Side-chain changes in a minibinder against a PemK/MazF family toxin

The target was a PemK/MazF family toxin of a type II toxin-antitoxin system from Alphaproteobacteria.

Target sequence: MKRSSVVKVALPGDLGKPRPALVVQSDAYDATGTVAVLPLTSDLTDITLFRVLLEPSPDNGLRHPSHVMIDKITNVRRDKVGGVIGTLRDDIMLEITRKLAVFLGIG

Starting binder sequence: QPKKFSPSAQRRARSIARRVAAWRRANGDGDDDDDDFANDNNIDDLMTAIFQVAMAVMEELNS

This is the structural model for those sequences.
């Protein structure tokens, strides 16, 4: 899977349910045992600074309007990544990347 | 890359990870988001995620 892929991820533990997430790591890490992702949520009530709205489209594989949760960046085991359901366009990836740089204090 | 991070890169990533974990504790206290991803604020996992994303962030912003 490549940077910009929207994937389904099993949550940690016995009771996790699959959630959509965005792959944000460099493609140099394509073969590592873990994948850096930003979770997506359809709960749009959280208005924190580090949300990016995605509208559903055939290209991104989402069925509902969703936020990319930049402040929830995490690393998931590759064997918990179920499949790619879509991709994001480059302009949206740039917006997300700029906010991620601000949140992490890099760049 | 299988090589370990340089000591300065490790120190910076750890500083970022600690700040992120502190931010999450202050902003996620007692909320339903605790049941989603990234609830445990594991510093080693955060450092790994930061390192894996940092090159892509720098490349995108410098293009």
């Amino acid at each position: 899977m490549k940077r910009s892929s929207v994937v389904k991820v099993a949550l940690p533990g016995d009771l996790g349910k699959p959630r959509p997430a965005l792959v944000v790591q460099s493609d140099a890490y394509d073969a590592t045992g873990t994948v850096a992702v930003l979770p997506l949520t359809s709960d749009l009530t959280d208005i924190t600074l580090f949300r990016v709205l995605l509208e559903p489209s055939p290209d991104n594989g989402l069925r509902h309007p969703s936020h990319v949760m930049i402040d929830k960046i995490t690393n998931v085991r590759r064997d918990k990544v179920g499949g790619v359901i879509g991709t994001l366009r480059d302009d949206i990836m740039l917006e997300i990347t700029r906010k991620l740089a601000v949140f992490l204090g890099i760049g | 890359q299988p090589k370990k991070f340089s000591p300065s890169a490790q120190r910076r990533a750890r500083s970022i990870a600690r700040r992120v974990a502190a931010w999450r504790r202050a902003n996620g206290d007692g909320d339903d988001d605790d049941d989603d991803f990234a609830n445990d604020n594991n510093i080693d996992d955060l450092m790994t995620a930061i390192f894996q994303v940092a090159m892509a962030v720098m490349e995108e912003l410098n293009s």

All structures and effects described here were computed, and none was measured experimentally.

1. The starting binder was the first template, or running best. This round changed its lysine 4 to arginine, phenylalanine 37 to tryptophan and glutamine 52 to arginine. Lys4 had no steady partner, Phe37 lay against target Val9, Leu11, Arg19, Pro39 and Thr74, and Gln52 hydrogen-bonded to target Gln25 and Thr34. Computed binding went up sharply, and all three changes were kept. Trp37 reached target Ala21, Arg52 added a hydrogen bond to target Thr32, and Arg4 stayed free. The larger ring probably suited its mostly nonpolar patch, and arginine its polar one, although neither was tested alone.

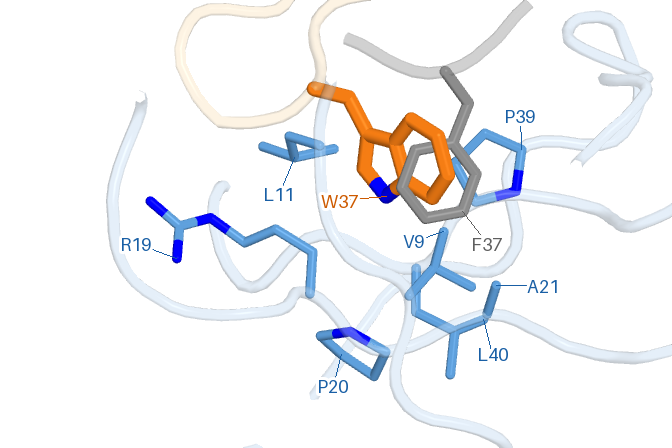
Phenylalanine 37 (old, gray) to tryptophan (new, orange), with target Val9, Leu11, Arg19 and Ala21 (blue). Here and below, any dashes link polar atoms that lie close in one sampled model; the discussion ignores those that don't recur across predictions.

2. Next came tryptophan 23 to arginine, asparagine 39 to lysine, isoleucine 50 to threonine and methionine 55 to leucine. The old residues touched target Phe103, Thr74, Ile73 and, faintly, Tyr29, respectively. The variant scored above the template and replaced it. Arg23 and Lys39 had no steady partners and Thr50 only grazed the target, but Leu55 settled against target Tyr29, and binder Asp32 formed a salt bridge with target Lys72. These gains may have outweighed the losses.

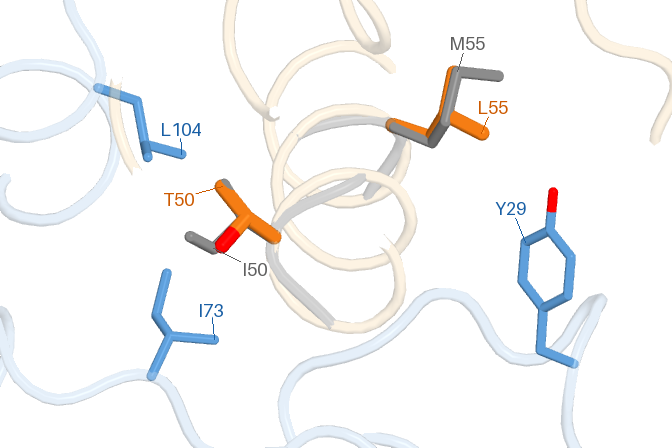
Isoleucine 50 to threonine and methionine 55 to leucine, with target Tyr29, Ile73 and Leu104.

3. The changes were aspartate 45 to serine, threonine 50 to glutamate and arginine 52 to histidine. Asp45 had touched target Asn75, Thr50 had grazed target Ile73 and Leu104, and Arg52 had bonded to target Gln25, Thr32 and Thr34. The set was predicted to be very harmful, and no reliable complex emerged. Histidine may have been too short for arginine's bonds, and glutamate ill suited to nonpolar neighbours.

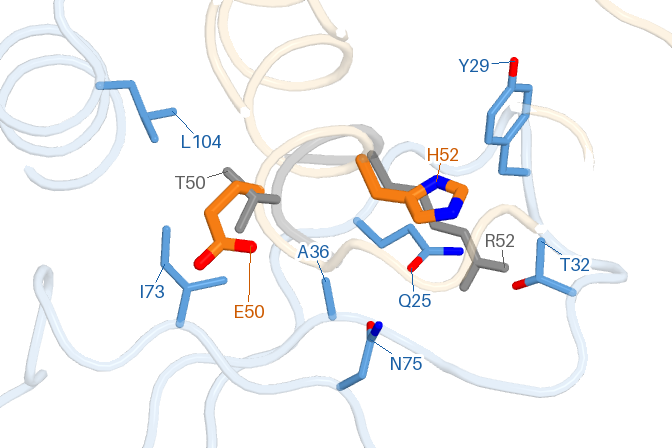
Arginine 52 to histidine and threonine 50 to glutamate, with target Gln25, Thr32 and Ile73.

4. This round changed aspartate 29 to proline, aspartate 44 to glutamate and alanine 56 to glycine. Only Ala56 had steady contacts, with target Arg3, Gln25 and Ser26. The changes were predicted to be harmless but offered no gain, so the template stayed. Gly56 merely brushed target Arg3 and Ser26, suggesting that alanine's methyl group was dispensable.

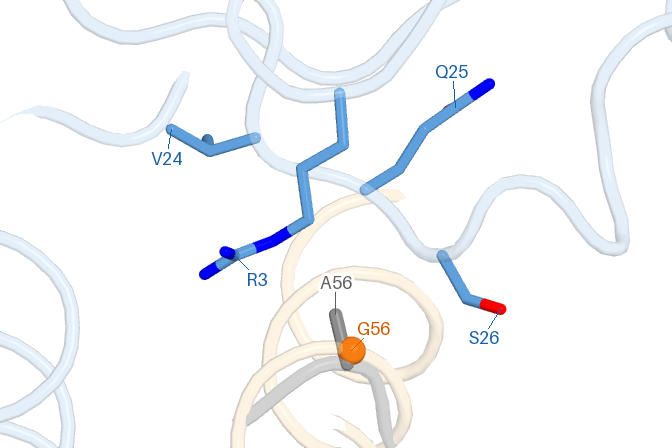
Alanine 56 to glycine, with target Arg3, Gln25 and Ser26.

5. In the second helix, alanine 49 to isoleucine and threonine 50 to isoleucine accompanied arginine 52 to leucine and alanine 56 to asparagine. The old residues' target neighbours included Asn75, Ile73, Thr32 and Ser26, respectively. Computed binding went down steeply. Leu52 still touched target Gln25 and Tyr29, but its hydrocarbon side chain could not supply arginine's hydrogen bonds, a plausible source of the decline.

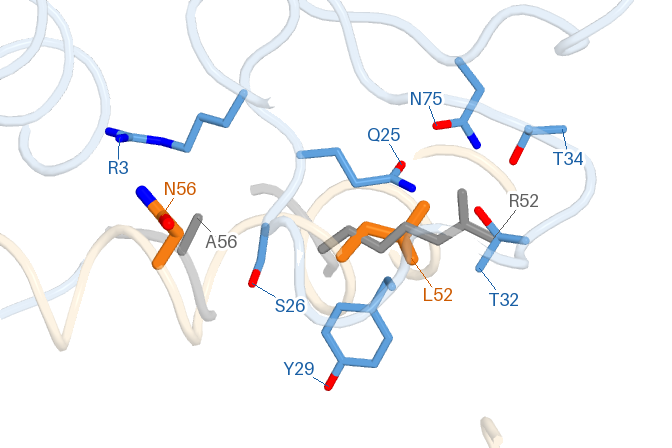
Arginine 52 to leucine and alanine 56 to asparagine, with target Gln25, Ser26 and Tyr29.

6. Phenylalanine 5 to glutamate, glutamate 59 to proline and glutamate 60 to leucine came together. Phe5 had touched target Ala28, Glu59 had hydrogen-bonded to target Ser26, and Glu60 had skimmed target Arg3 and Thr97. The variant scored far below the template and could not be placed with confidence. Proline, lacking a backbone amide hydrogen, may have disrupted the second helix.

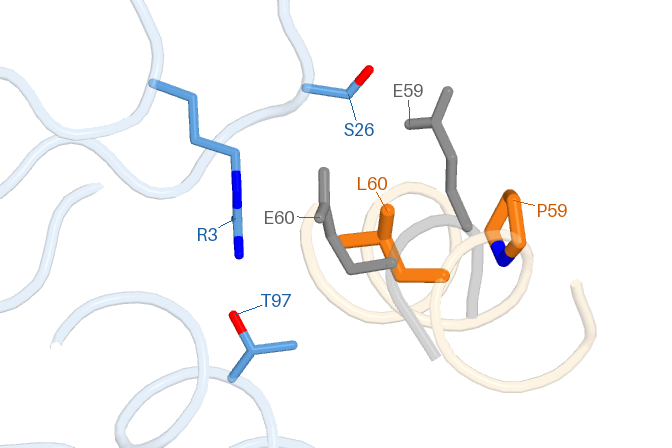
Glutamate 60 to leucine and glutamate 59 to proline, with target Arg3, Ser26 and Thr97.

7. The round combined aspartate 36 to asparagine, leucine 55 to tyrosine and glutamate 60 to lysine. Asp36 had been free, Leu55 against target Tyr29, and Glu60 just within reach of target Arg3. These changes were expected to reduce affinity greatly. Asn36 grazed target Leu11 and Tyr55 touched target Ser26 and Tyr29, which hardly explained the loss. Repulsion between Lys60 and target Arg3 was one possibility.

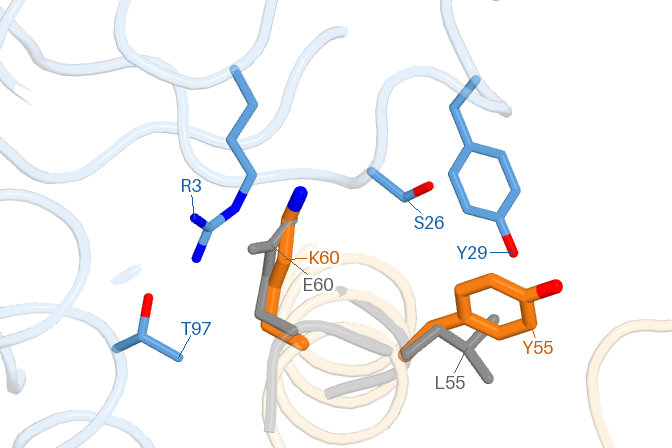
Leucine 55 to tyrosine and glutamate 60 to lysine, with target Arg3 and Tyr29.

8. Isoleucine 16 to lysine was joined by aspartate 40 to tyrosine, asparagine 41 to histidine and leucine 61 to serine. Ile16 had rested on target Leu104 and Ile106, and the others on target Pro12, Asn75 and Thr97, respectively. Computed binding fell heavily, leaving no dependable arrangement. A charge beside nonpolar residues may have contributed, as may losing Asn41's hydrogen bond to the target backbone.

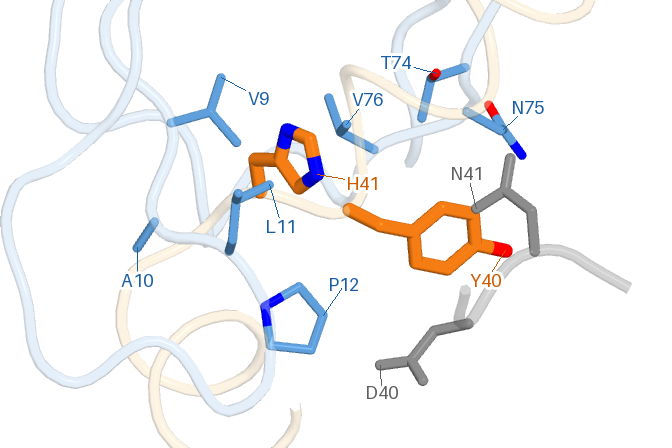
Aspartate 40 to tyrosine and asparagine 41 to histidine, overlaid on the template's pose beside target Pro12 and Asn75.

9. The changes were threonine 50 to serine, valine 53 to leucine, alanine 56 to serine and methionine 58 to glutamate. Val53 had met target Val24, Ile73 and Leu100, while the others lay by target Ile73, Ser26 and Ile106, respectively. The result scored well below the template. Leu53 reached target Leu104 and Ser56 bonded to the backbone of target Ser26, but Glu58 put a charge against nonpolar target Ile106. That mismatch, or crowding by leucine, may have outweighed the additions.

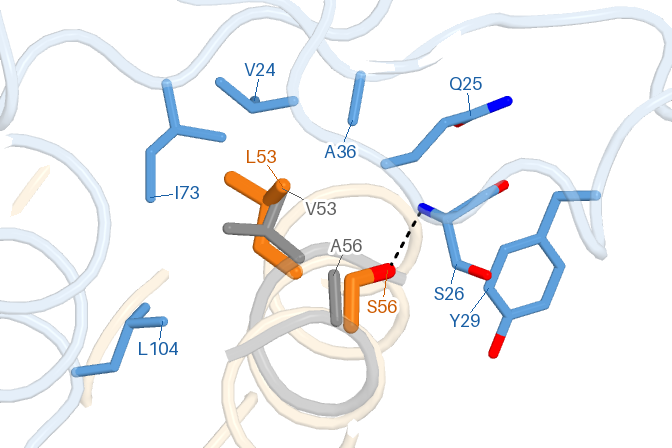
Valine 53 to leucine and alanine 56 to serine, with target Val24, Ser26 and Leu104.

10. Threonine 50 to glutamate, alanine 56 to glycine and glutamate 59 to arginine followed. Thr50 had bordered target Ile73 and Leu104, and the other two had contacted target Ser26. The combination was predicted to be severely harmful and gave no trustworthy complex. Since Gly56 was tolerated in round 4, the charge changes were the likelier causes.

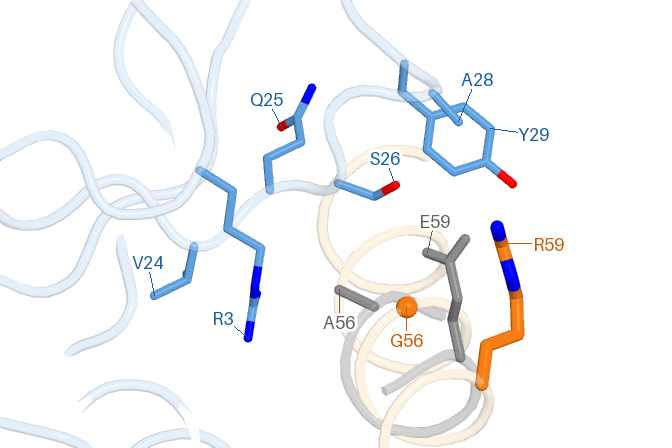
Alanine 56 to glycine and glutamate 59 to arginine, with target Arg3 and Ser26.

11. This round changed phenylalanine 5 to lysine, leucine 46 to histidine and alanine 56 to phenylalanine. Phe5 had met target Ala28, Leu46 had brushed target Ile73, and Ala56 had fitted against target Arg3, Gln25 and Ser26. Predicted affinity dropped sharply, and the binder's placement became uncertain. An aromatic ring was possibly too bulky for alanine's space.

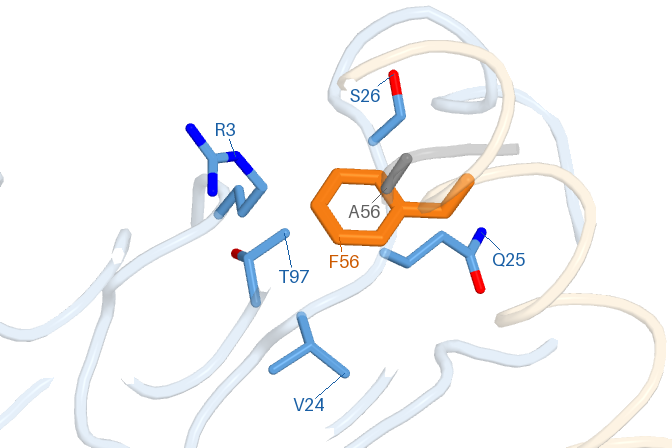
Alanine 56 to phenylalanine, with target Arg3, Gln25 and Ser26.

12. Lysine 3 to arginine came with tryptophan 37 to phenylalanine and aspartate 40 to leucine. Lys3 had been free, Trp37 had covered the patch around target Leu11, and Asp40 had touched target Pro12. The variant scored far below the template. Binder Arg3 stayed free, Leu40 made only glancing contacts, and Phe37 missed target Val9, Pro20, Ala21 and Thr74. As in round 1, the larger ring seemed the better fit.

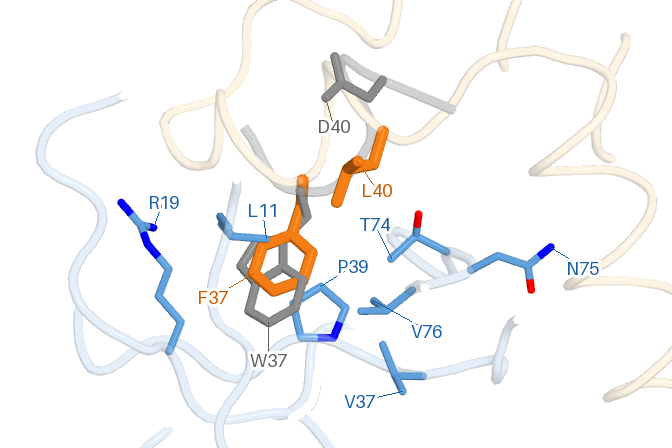
Tryptophan 37 to phenylalanine and aspartate 40 to leucine, with target Leu11, Arg19 and Pro39.

13. The changes were lysine 3 to glutamate, alanine 38 to methionine and leucine 55 to lysine. Lys3 had no partner, Ala38 had grazed target Thr74, and Leu55 had leaned on target Tyr29. Computed binding went down markedly. Glu3 and Met38 were unengaged, while Lys55 touched target Ser26 and Tyr29. The binder's first helix lost contacts with target Leu104 and Ile106, suggesting a wider loosening.

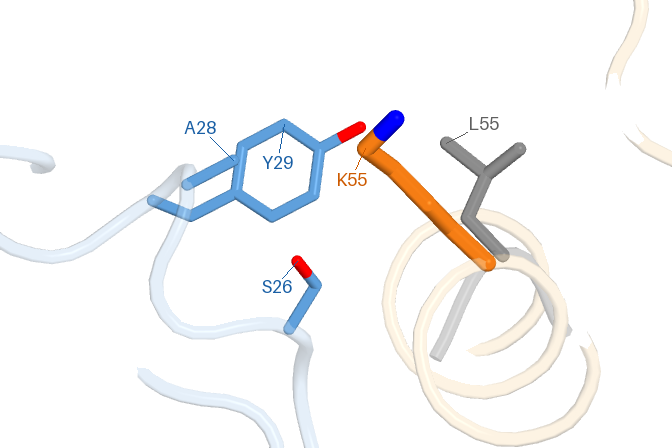
Leucine 55 to lysine, with target Ser26, Ala28 and Tyr29.

14. Phenylalanine 5 to asparagine, aspartate 40 to asparagine and valine 57 to lysine were combined. The first two residues had touched target Ala28 and Pro12, and Val57 had nestled among target Thr97, Leu100, Ala101 and Ile106. The set was expected to reduce affinity substantially, and no convincing complex formed in the model. Burying lysine in that largely hydrophobic site was probably costly.

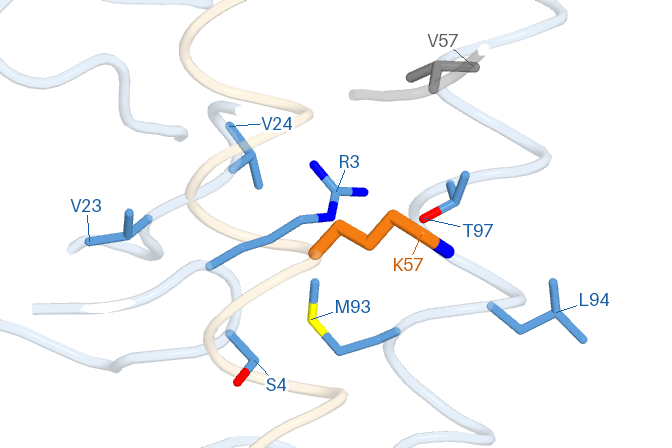
Valine 57 to lysine, overlaid on the template's pose beside target Val24, Leu94 and Thr97.

15. The round changed arginine 24 to methionine, leucine 46 to valine and threonine 50 to aspartate. Arg24 had lain along target Lys72 and bonded to the backbone of target Ile73, a residue the other two touched lightly. This was predicted to be highly harmful, with the binding geometry unresolved. Methionine could not replace that bond, and an acid at position 50 may again have been unfavorable.

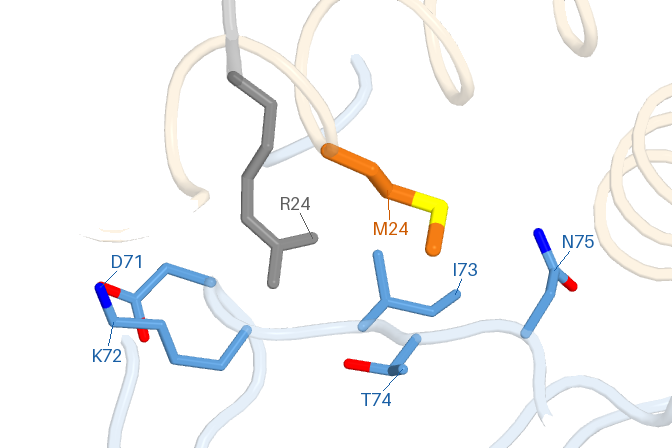
Arginine 24 to methionine, with target Asp71, Lys72 and Ile73.

16. Phenylalanine 5 to leucine accompanied aspartate 45 to methionine and alanine 54 to aspartate. Phe5 had contacted target Ala28, Asp45 had met target Asn75, and Ala54 had skimmed target Leu104 and Ile106. The variant scored far below the template and had no reliable placement. A carboxylate facing hydrophobic residues was a plausible cause, although it was not isolated.

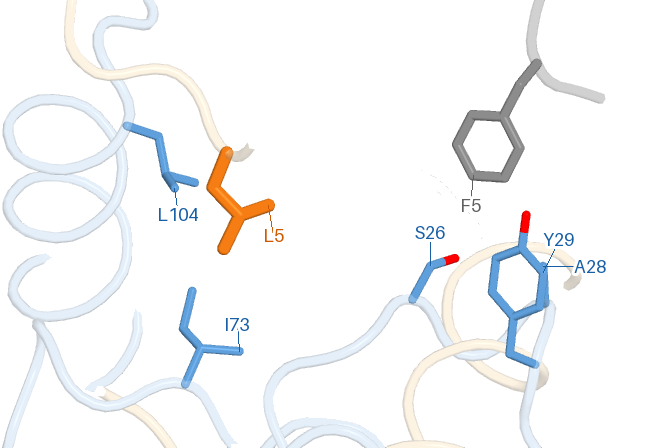
Phenylalanine 5 to leucine, overlaid on the template's pose beside target Ala28 and Tyr29.

The best design was the template from round 2, which carried the seven changes of the first two rounds and scored far above the start.

Final binder sequence: QPKRFSPSAQRRARSIARRVAARRRANGDGDDDDDDWAKDNNIDDLMTATFRVALAVMEELNS

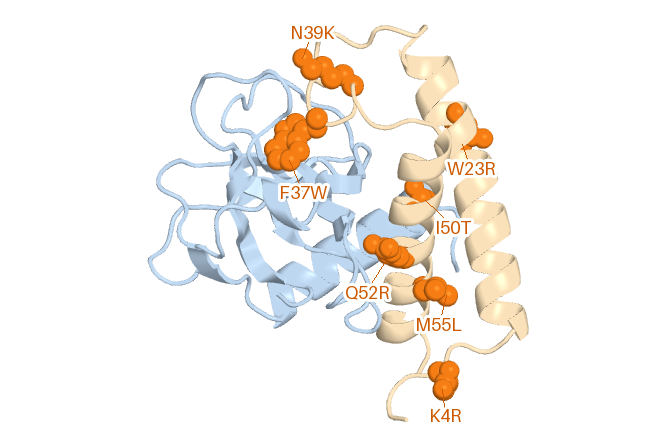
The final complex, with the target pale blue, the binder pale orange and changed side chains as orange spheres.

Because changes came in groups, the preferences at single positions remained inferences. The predictions favored tryptophan at binder position 37, covering target Val9, Leu11, Ala21 and Pro39, and arginine at 52, hydrogen-bonding to target Gln25, Thr32 and Thr34, with leucine at 55 against target Tyr29. They favored keeping nonpolar side chains at binder positions 16, 20, 53, 57 and 58, facing the target stretch from Leu100 to Ile106. Binder Arg24 and Asn41 supplied hydrogen bonds to the target backbone, and acids at 32 and 35 paired with target Lys72. Binder position 56 was best left as alanine or glycine. The predictions disfavored variants with charges at binder positions 16, 50, 54, 57 or 58, lysine at 55 or 60, or proline at 59.